# Substitutions in a minibinder against a putative bacterial transcriptional regulator

The target was a putative transcriptional regulator from bacteria.

Target sequence: MLPVKRQNLGELEMAVLEHLWTSASGDAKGVHKSIGTQRGISLNTIQSTLERLFRKQLLKREKISHSYVYSPSVQRGELMTQLIDDVVKTLSGGKTDYLLSAFIDYAAREDESSLDRLEQLIAQRRADEPSDKNE

Starting binder sequence: STPLEELLKILLFLKKFLEMQIAGLERAVAETGSEDYKEILADLKWAHRNTRNIIIYVRGAIAEENQ

Computed backbone of the complex, before any changes:
Amino acid sequence: MLPVKRQNLGELEMAVLEHLWTSASGDAKGVHKSIGTQRGISLNTIQSTLERLFRKQLLKREKISHSYVYSPSVQRGELMTQLIDDVVKTLSGGKTDYLLSAFIDYAAREDESSLDRLEQLIAQRRADEPSDKNE
Amino acid sequence: STPLEELLKILLFLKKFLEMQIAGLERAVAETGSEDYKEILADLKWAHRNTRNIIIYVRGAIAEENQ
Repeated sequence: MLPVKRQNLGELEMAVLEHLWTSASGDAKGVHKSIGTQRGISLNTIQSTLERLFRKQLLKREKISHSYVYSPSVQRGELMTQLIDDVVKTLSGGKTDYLLSAFIDYAAREDESSLDRLEQLIAQRRADEPSDKNE
Repeated sequence: STPLEELLKILLFLKKFLEMQIAGLERAVAETGSEDYKEILADLKWAHRNTRNIIIYVRGAIAEENQ
């Protein structure tokens, strides 16, 4: 399987994704009306943002009449998992493999109960296998 | 507290930890010019941006639960 591309997502890209997860689908005019107008963002900027998200494979699209209708190709939870995996790989990979252990030590010094809570959630997840759902 | 609130606490610790590591590496790069340190610094800045974006999502999700 090909390596997963690193995602470099800006605030507007995240806002568009959030809108489309809520509304299921939309064209550029609808997205612009919903989130662009209140942010002072032009229709052209919304259109280019949708194209970038499509090229990143975070949206899919269908041409209906003379315009594209976009919808998410990943779920909100899937993107969160992907972003977390990328962070963990950065902390655990290659020249930075010491950082995950250092972070765990730092977190324990700041709030030992947070590590205990994390351990409890991991144990509960393993007991509930093979659920895809958390919580 | 809720699972989302516990996740947010951990993410805030991670963000602060990354900021501390970035600051240290910026000093080390300034002192040594090390290409290895520059590469690590770029990776940590990318991880820091991802962590910020995850925090934004989690804060939004917590806010929706509280409505």

All structures and changes in binding described here were predicted by computation, and none was measured.

## 1. Ala61→Leu

The substitution Ala61→Leu, in the binder's second helix, was expected to enhance affinity greatly. Neither side chain held a steady contact with the target, so local packing did not explain the gain. Elsewhere, binder Lys9 gained a salt bridge to target Asp111, and binder Asp43 and Trp46 settled against target Thr90 and Val87, respectively. This design became the parent sequence.

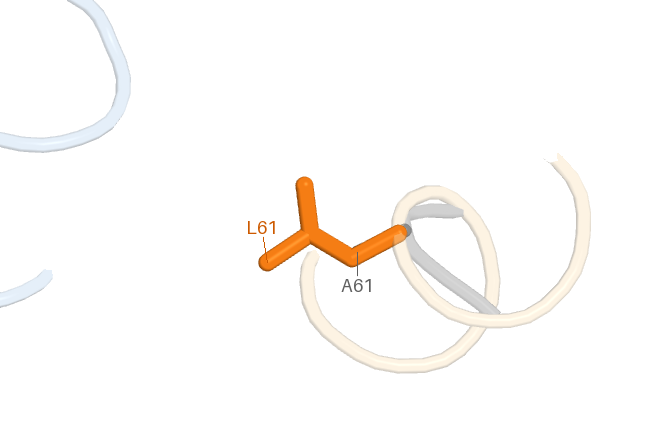
Ala61→Leu, with the old binder laid onto the new pose, the old side chain gray and the new one orange; target residues, otherwise blue, are too distant to be drawn. Each close-up shows one of several predicted models, with close polar atoms joined by dashes; some don't hold up in repeat predictions, and the text doesn't count them.

## 2. Met20→Arg and Asn50→Val

Combining Met20→Arg in the first helix with Asn50→Val in the second gave a poorer predicted binder. Arginine still lay against target Tyr106, and valine packed against target Leu83 and Val87, which asparagine had only grazed. Binder Leu14, however, lost target Leu91. A charge in place of methionine may have outweighed the added packing, but the two effects were not separated.

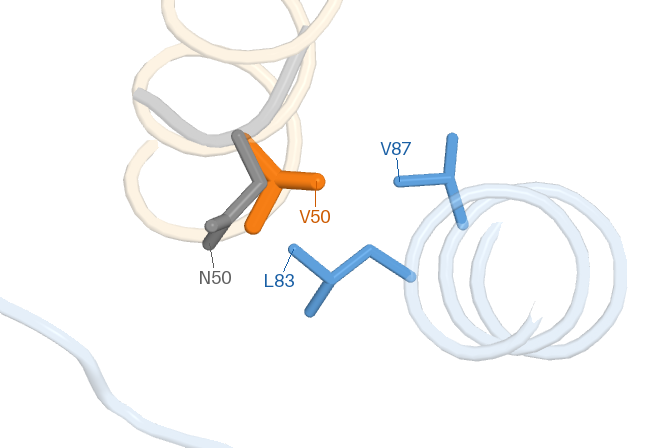
Asn50→Val beside target Leu83 and Val87.

## 3. Ile54→Leu

Predicted binding was far weaker with Ile54→Leu. In the parent sequence, this second-helix isoleucine rested on target Leu83 and Ile84; with leucine, the binder could not be placed reliably. Because the two side chains are hydrophobic isomers, the result suggested that this patch was sensitive to shape, particularly to where the side chain branched.

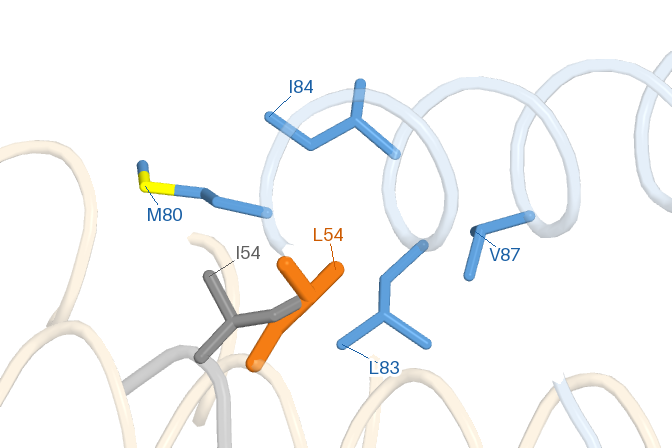
Ile54→Leu among target Met80, Leu83, Ile84 and Val87.

## 4. Ile54→Ala

Ile54→Ala was strongly disfavored by the calculation, and no dependable pose emerged. A methyl group was probably too short to cover target Leu83 and Ile84. Taken with the leucine design, this implied that the position needed both the bulk and the shape of isoleucine.

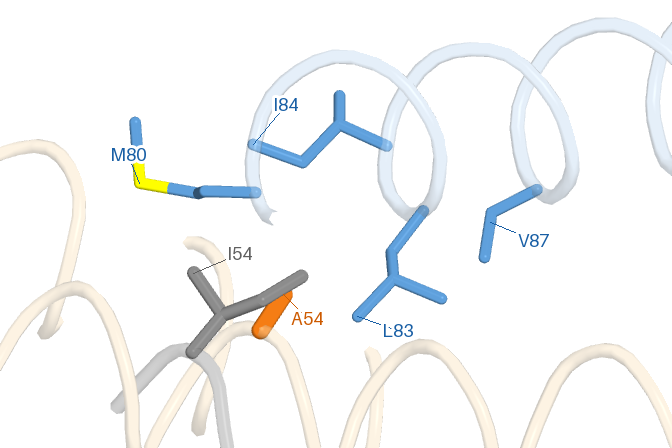
Ile54→Ala facing target Met80, Leu83, Ile84 and Val87.

## 5. Gln21→Glu and Trp46→Tyr

Together, Gln21→Glu and Trp46→Tyr were expected to reduce affinity. On the first helix, glutamate kept little of glutamine's contact with target Leu99. On the second, tryptophan had covered target Arg6, Asp86, Val87 and Thr90 and hydrogen-bonded to the Gln7 backbone. Tyrosine retained Arg6 and Asp86 and hydrogen-bonded to the latter instead. The smaller ring may have covered too little surface despite new packing by its neighbors, though either substitution could have been responsible.

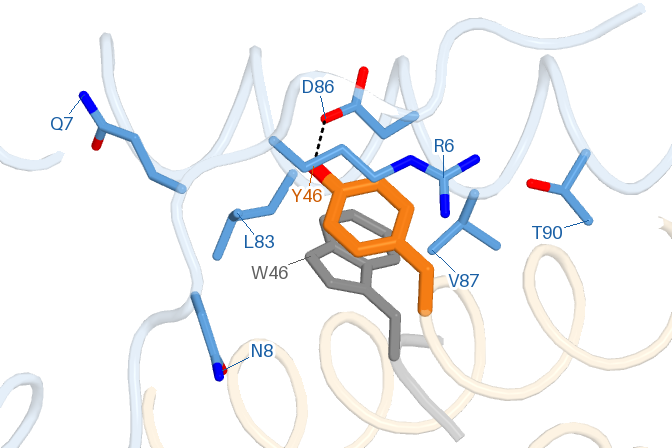
Trp46→Tyr with target Arg6, Gln7, Asp86, Val87 and Thr90.

## 6. Tyr57→Asn

Tyr57→Asn, late in the second helix, weakened predicted binding. Asparagine kept tyrosine's contacts with target Arg76 and Met80 and added Trp21, while binder Ile56 and Leu61 also gained contacts. Farther away, binder Leu14 and Trp46 lost target Leu91 and Val87, respectively. A small polar amide was plausibly a poor match for this largely hydrophobic site.

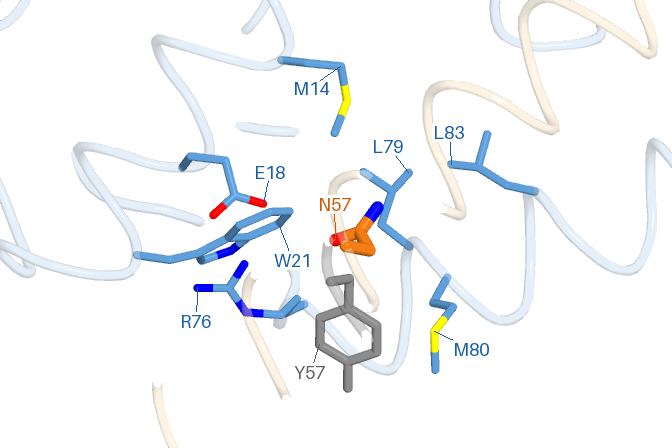
Tyr57→Asn near target Trp21, Arg76 and Met80.

## 7. Phe17→Leu and Leu18→Glu

The adjacent first-helix substitutions Phe17→Leu and Leu18→Glu made a much poorer predicted binder, with no trustworthy pose. Phe17 had nestled among target Leu99, Ala102, Phe103 and Tyr106, whereas Leu18 had only brushed target Leu91. Losing the aromatic ring and putting a carboxylate near a hydrophobic surface could each have been costly.

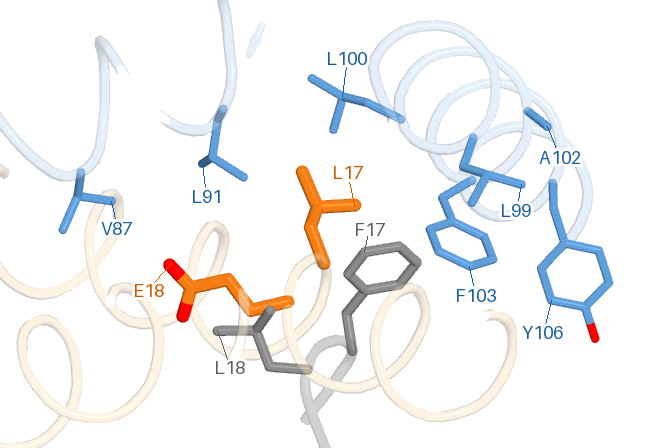
Phe17→Leu and Leu18→Glu with target Leu91, Leu99, Ala102, Phe103 and Tyr106.

## 8. Tyr57→Phe

Tyr57→Phe, which removed only a hydroxyl, was disfavored by the calculation. The ring kept target Arg76 and Met80 and also reached Met14, Glu18, Trp21, Leu79 and Leu83, while binder Trp46 lost target Val87. The broader local packing did not account for the outcome, and showed that touching more residues need not improve a design.

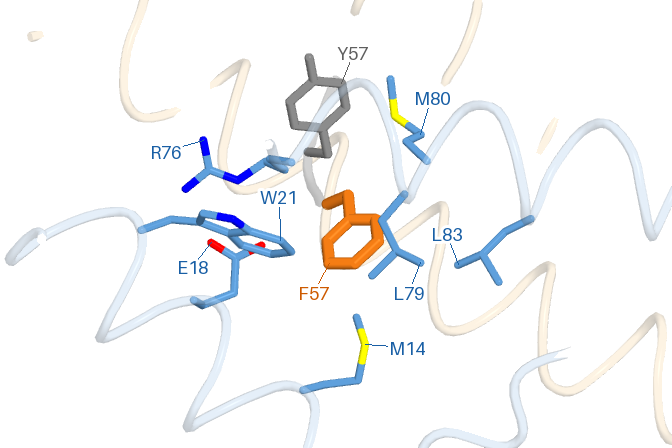
Tyr57→Phe surrounded by target Met14, Glu18, Trp21, Arg76, Leu79, Met80 and Leu83.

## 9. Asp43→Tyr and Tyr57→Phe

When Asp43→Tyr accompanied Tyr57→Phe, predicted binding was far weaker, and the binder's placement became uncertain. Asp43, on the second helix, had formed a salt bridge with target Arg6 and touched Thr90. Since Tyr57→Phe alone had cost less, the further loss pointed to position 43, where a bulky neutral ring could not replace the charge pair.

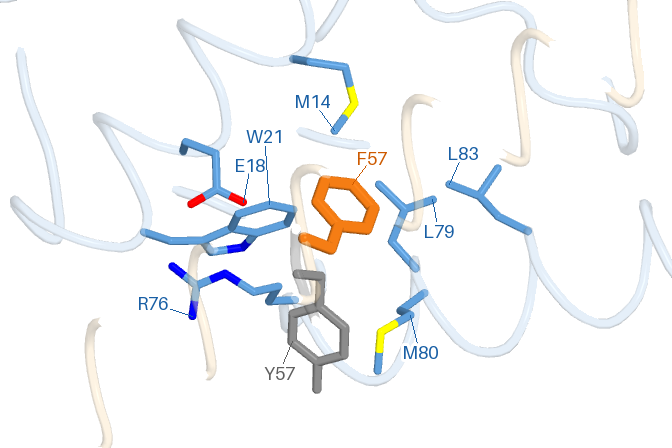
Tyr57→Phe with target residues including Trp21, Arg76 and Met80.

## 10. Phe17→Val and Arg49→Lys

Phe17→Val with Arg49→Lys was expected to reduce affinity sharply, and the complex could not be modelled with confidence. Arg49, on the second helix, had only skimmed target Leu9 and Glu11, and lysine preserved its charge. Suspicion therefore fell on removing the Phe17 ring from target Leu99, Ala102, Phe103 and Tyr106, although Phe17 was never changed alone.

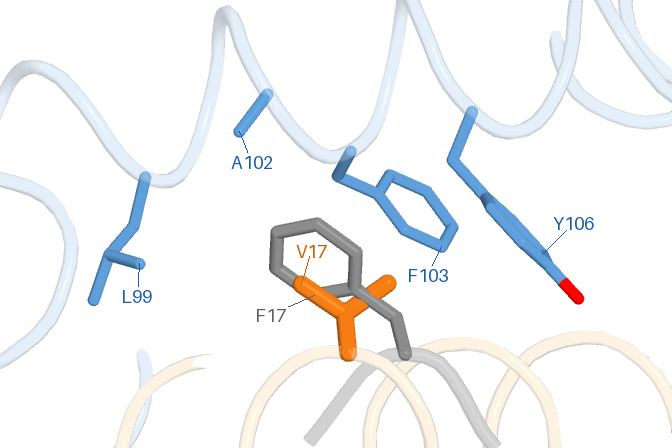
Phe17→Val opposite target Leu99, Ala102, Phe103 and Tyr106.

## 11. Phe13→Glu and Arg49→Trp

The design carrying Phe13→Glu and Arg49→Trp was a far poorer predicted binder and lacked a reliable pose. Phe13, on the first helix, had lain against target Phe103, Ala107, Glu110 and Asp111. Glutamate probably sacrificed that packing while bringing a negative charge toward two acidic residues. The bulky tryptophan at the lightly engaged position 49 may also have contributed.

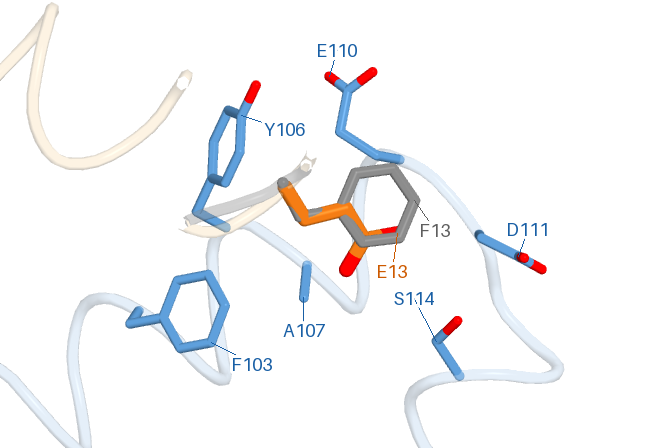
Phe13→Glu, with the variant laid onto the earlier design's pose, near target Phe103, Ala107, Glu110 and Asp111.

## 12. Leu18→Ala and Asp36→Phe

Leu18→Ala and Asp36→Phe together weakened predicted binding. Alanine, like leucine, scarcely reached target Leu91. Early in the second helix, phenylalanine gave up the salt bridge from Asp36 to target Lys95 and found no lasting partner. The pose shifted: binder Phe13 left target Glu110 and Asp111 for Leu99, Ala102 and Tyr106, and binder Leu14 lost target Phe103. The salt bridge may have helped hold the helices in register.

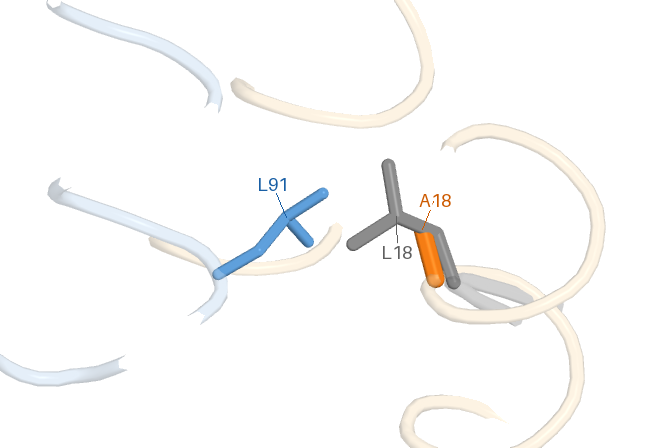
Leu18→Ala beside target Leu91, with the old binder laid onto the new pose.

## 13. Leu44→Val and Tyr57→Ile

The second-helix pair Leu44→Val and Tyr57→Ile was strongly favored by the calculation. Valine largely withdrew from target Leu99, while isoleucine kept target Arg76 and Met80 and added Met14, Trp21 and Leu79. Binder Arg52 gained a hydrogen bond to the target's Leu9 backbone, and binder Ile54 reached Met80, although binder Leu14 and Trp46 lost some contacts.

A compact, branched hydrophobe may have suited position 57 better than a ring or an amide, but its contribution was not separated from that of Val44. Both were carried forward in the new parent sequence.

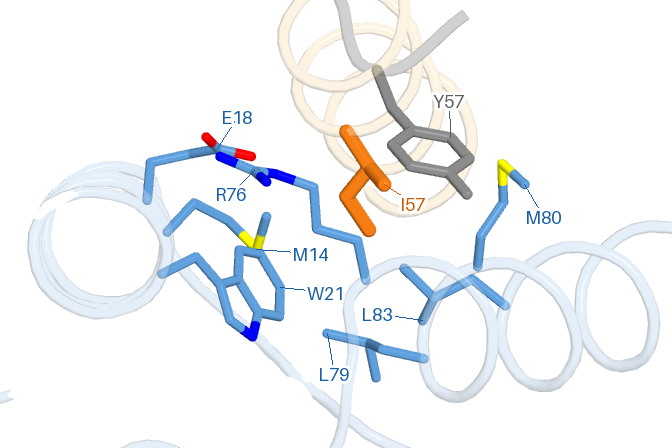
Tyr57→Ile among target Met14, Trp21, Arg76, Leu79 and Met80.

## 14. Phe13→Leu and Ile57→Trp

Phe13→Leu with Ile57→Trp was expected to reduce affinity relative to the new parent sequence. Leucine kept target Phe103 and Glu110 but exchanged Asp111 for Tyr106 and Ala107. Tryptophan reached target Leu9 and Leu83 and lost Arg76. Nearby, binder Arg52 lost target Leu9 and Glu11, and binder Ile56 lost target Glu18. The large indole may have displaced its neighbors, though losing the Phe13 ring could also have mattered.

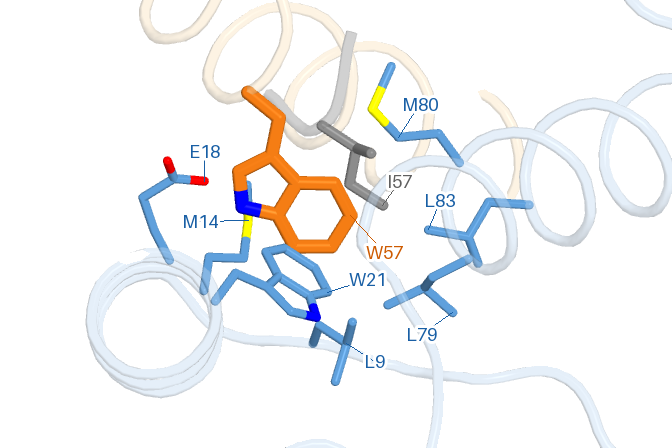
Ile57→Trp with target Leu9, Met14, Trp21, Leu79, Met80 and Leu83.

## 15. Leu4→Asn and Asn50→Thr

Predicted binding was stronger with Leu4→Asn and Asn50→Thr. Near the start of the first helix, position 4 went from no steady contact to a glancing one with target Met80. Threonine packed against target Leu83 and Val87, which Asn50 had hardly touched. Binder Leu7 gained target Met80 and binder Lys9 met target Arg117 despite their like charges, while binder Arg52 lost target Leu9 and Glu11.

Threonine's methyl group offered a plausible explanation, but valine had made the same contacts in a disfavored pair, so the credit remained uncertain. Both substitutions entered the parent sequence.

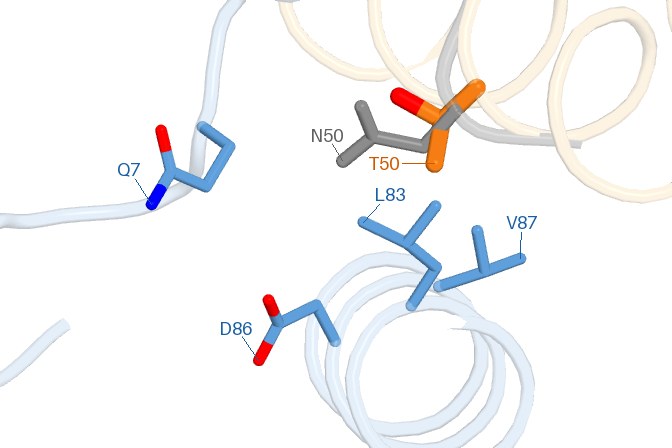
Asn50→Thr beside target Gln7, Leu83, Asp86 and Val87.

## 16. Ile10→Glu and Asn53→Ile

Ile10→Glu with Asn53→Ile was heavily disfavored by the calculation. On the first helix, Ile10 had fitted against target Phe103, Arg117, Leu118 and Leu121. Glutamate merely grazed Phe103 and Ala107, and binder Glu6 and Lys9 lost their packing against Arg117. On the second helix, Ile53 touched target Leu9 and Met14 but could not make asparagine's hydrogen bond to the Leu9 backbone. Both substitutions seemed to mismatch the local polarity, in opposite directions.

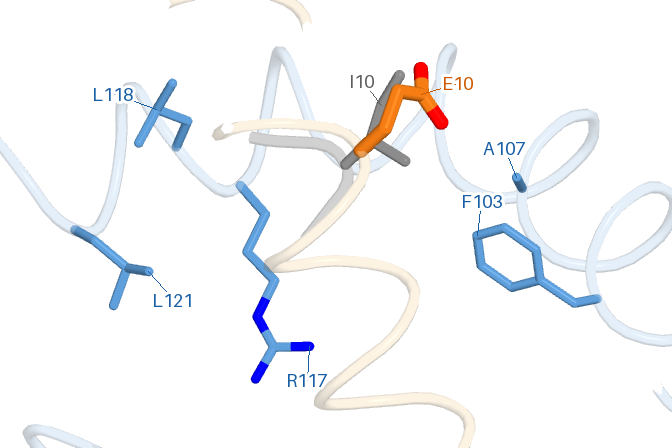
Ile10→Glu near target Phe103, Ala107, Arg117, Leu118 and Leu121.

## 17. Asp36→Trp and Ile54→Gln

Asp36→Trp and Ile54→Gln produced a much poorer predicted binder, which adopted a different pose. Tryptophan still lay against target Lys95 but lost the salt bridge. Glutamine left target Leu83 and Ile84, touching Met80 and hydrogen-bonding to Glu18 and Arg76 instead. Those bonds apparently did not repay the lost packing and charge pair, consistent with the earlier designs at both positions.

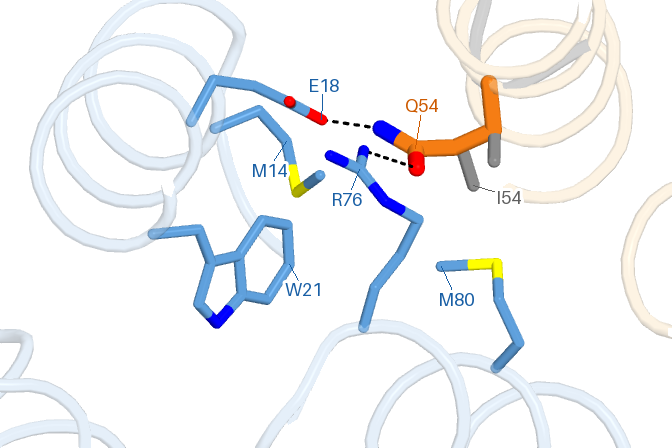
Ile54→Gln with target Glu18, Arg76 and Met80, the old binder laid onto the new pose.

## 18. Ala47→Leu

Ala47→Leu, midway along the second helix, left predicted binding about the same. Leucine kept target Leu91 and added Val87 and Thr90, but binder Leu18 lost Leu91, and binder Ile40 traded target Thr96 for Tyr98. The gains and losses may have cancelled, and the parent sequence kept alanine.

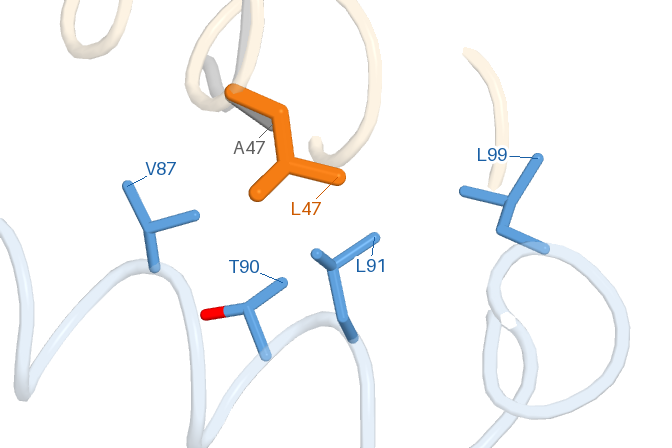
Ala47→Leu beside target Val87, Thr90, Leu91 and Leu99.

## 19. Glu64→Phe

With Glu64→Phe, expected affinity was essentially unchanged. Glutamate, near the end of the second helix, had formed a salt bridge with target Arg76, whereas phenylalanine made no persistent contact. That bridge probably contributed little, as is common for charge pairs at an interface's edge. The substitution was not kept.

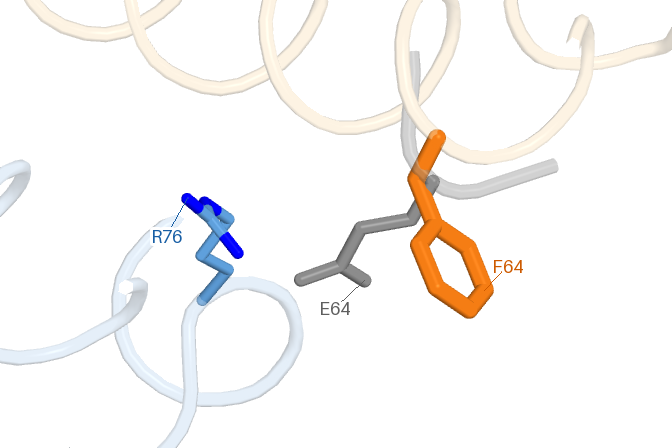
Glu64→Phe near target Arg76.

## The best design and what the predictions favored

Design 15 was the best overall and a far better predicted binder than the start. It carried Leu4→Asn, Leu44→Val, Asn50→Thr, Tyr57→Ile and Ala61→Leu.

Final binder sequence: STPNEELLKILLFLKKFLEMQIAGLERAVAETGSEDYKEILADVKWAHRTTRNIIIIVRGLIAEENQ

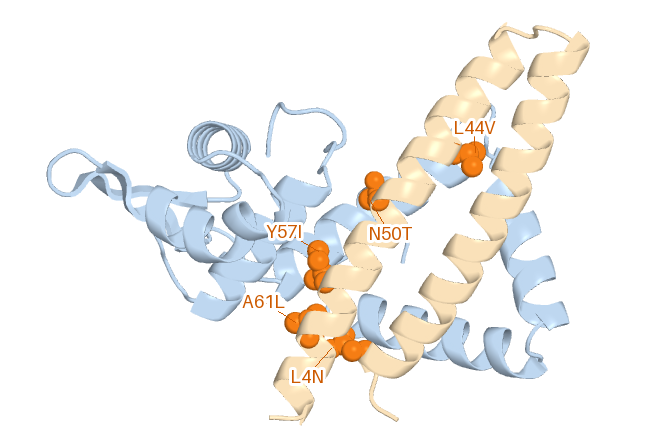
The whole final complex, with the target pale blue, the binder pale orange and the side chains that differ from the start as orange spheres.

On the binder's first helix, the predictions favored hydrophobic side chains around target Phe103: isoleucine at 10, reaching target Leu118 and Leu121, and phenylalanines at 13 and 17, beside target Tyr106. That evidence came entirely from paired substitutions.

On the second helix, the clearest preference was for isoleucine at 54, against target Leu83 and Ile84. The favored designs also placed compact, branched side chains on either side: Thr50 against target Leu83 and Val87, and Ile57 among target Met14, Trp21, Leu79 and Met80. Leucine was strongly preferred to alanine at 61 and, in the final complex, lay against target Arg76 and Met80. Polar contacts that appeared worth keeping joined binder Asp36 and Asp43 to target Lys95 and Arg6, and binder Trp46 and Asn53 to the target backbone at Gln7 and Leu9, respectively.

The predictions argued against acidic residues at binder positions 10 and 13, smaller side chains at 17, reshaping Ile54, rings or an amide at 57, and aromatics in place of the two aspartates. Extra hydrophobic bulk at 47 or 64 brought no predicted benefit, and across the series the calculation seemed to favor matching shape and polarity over simply adding contacts.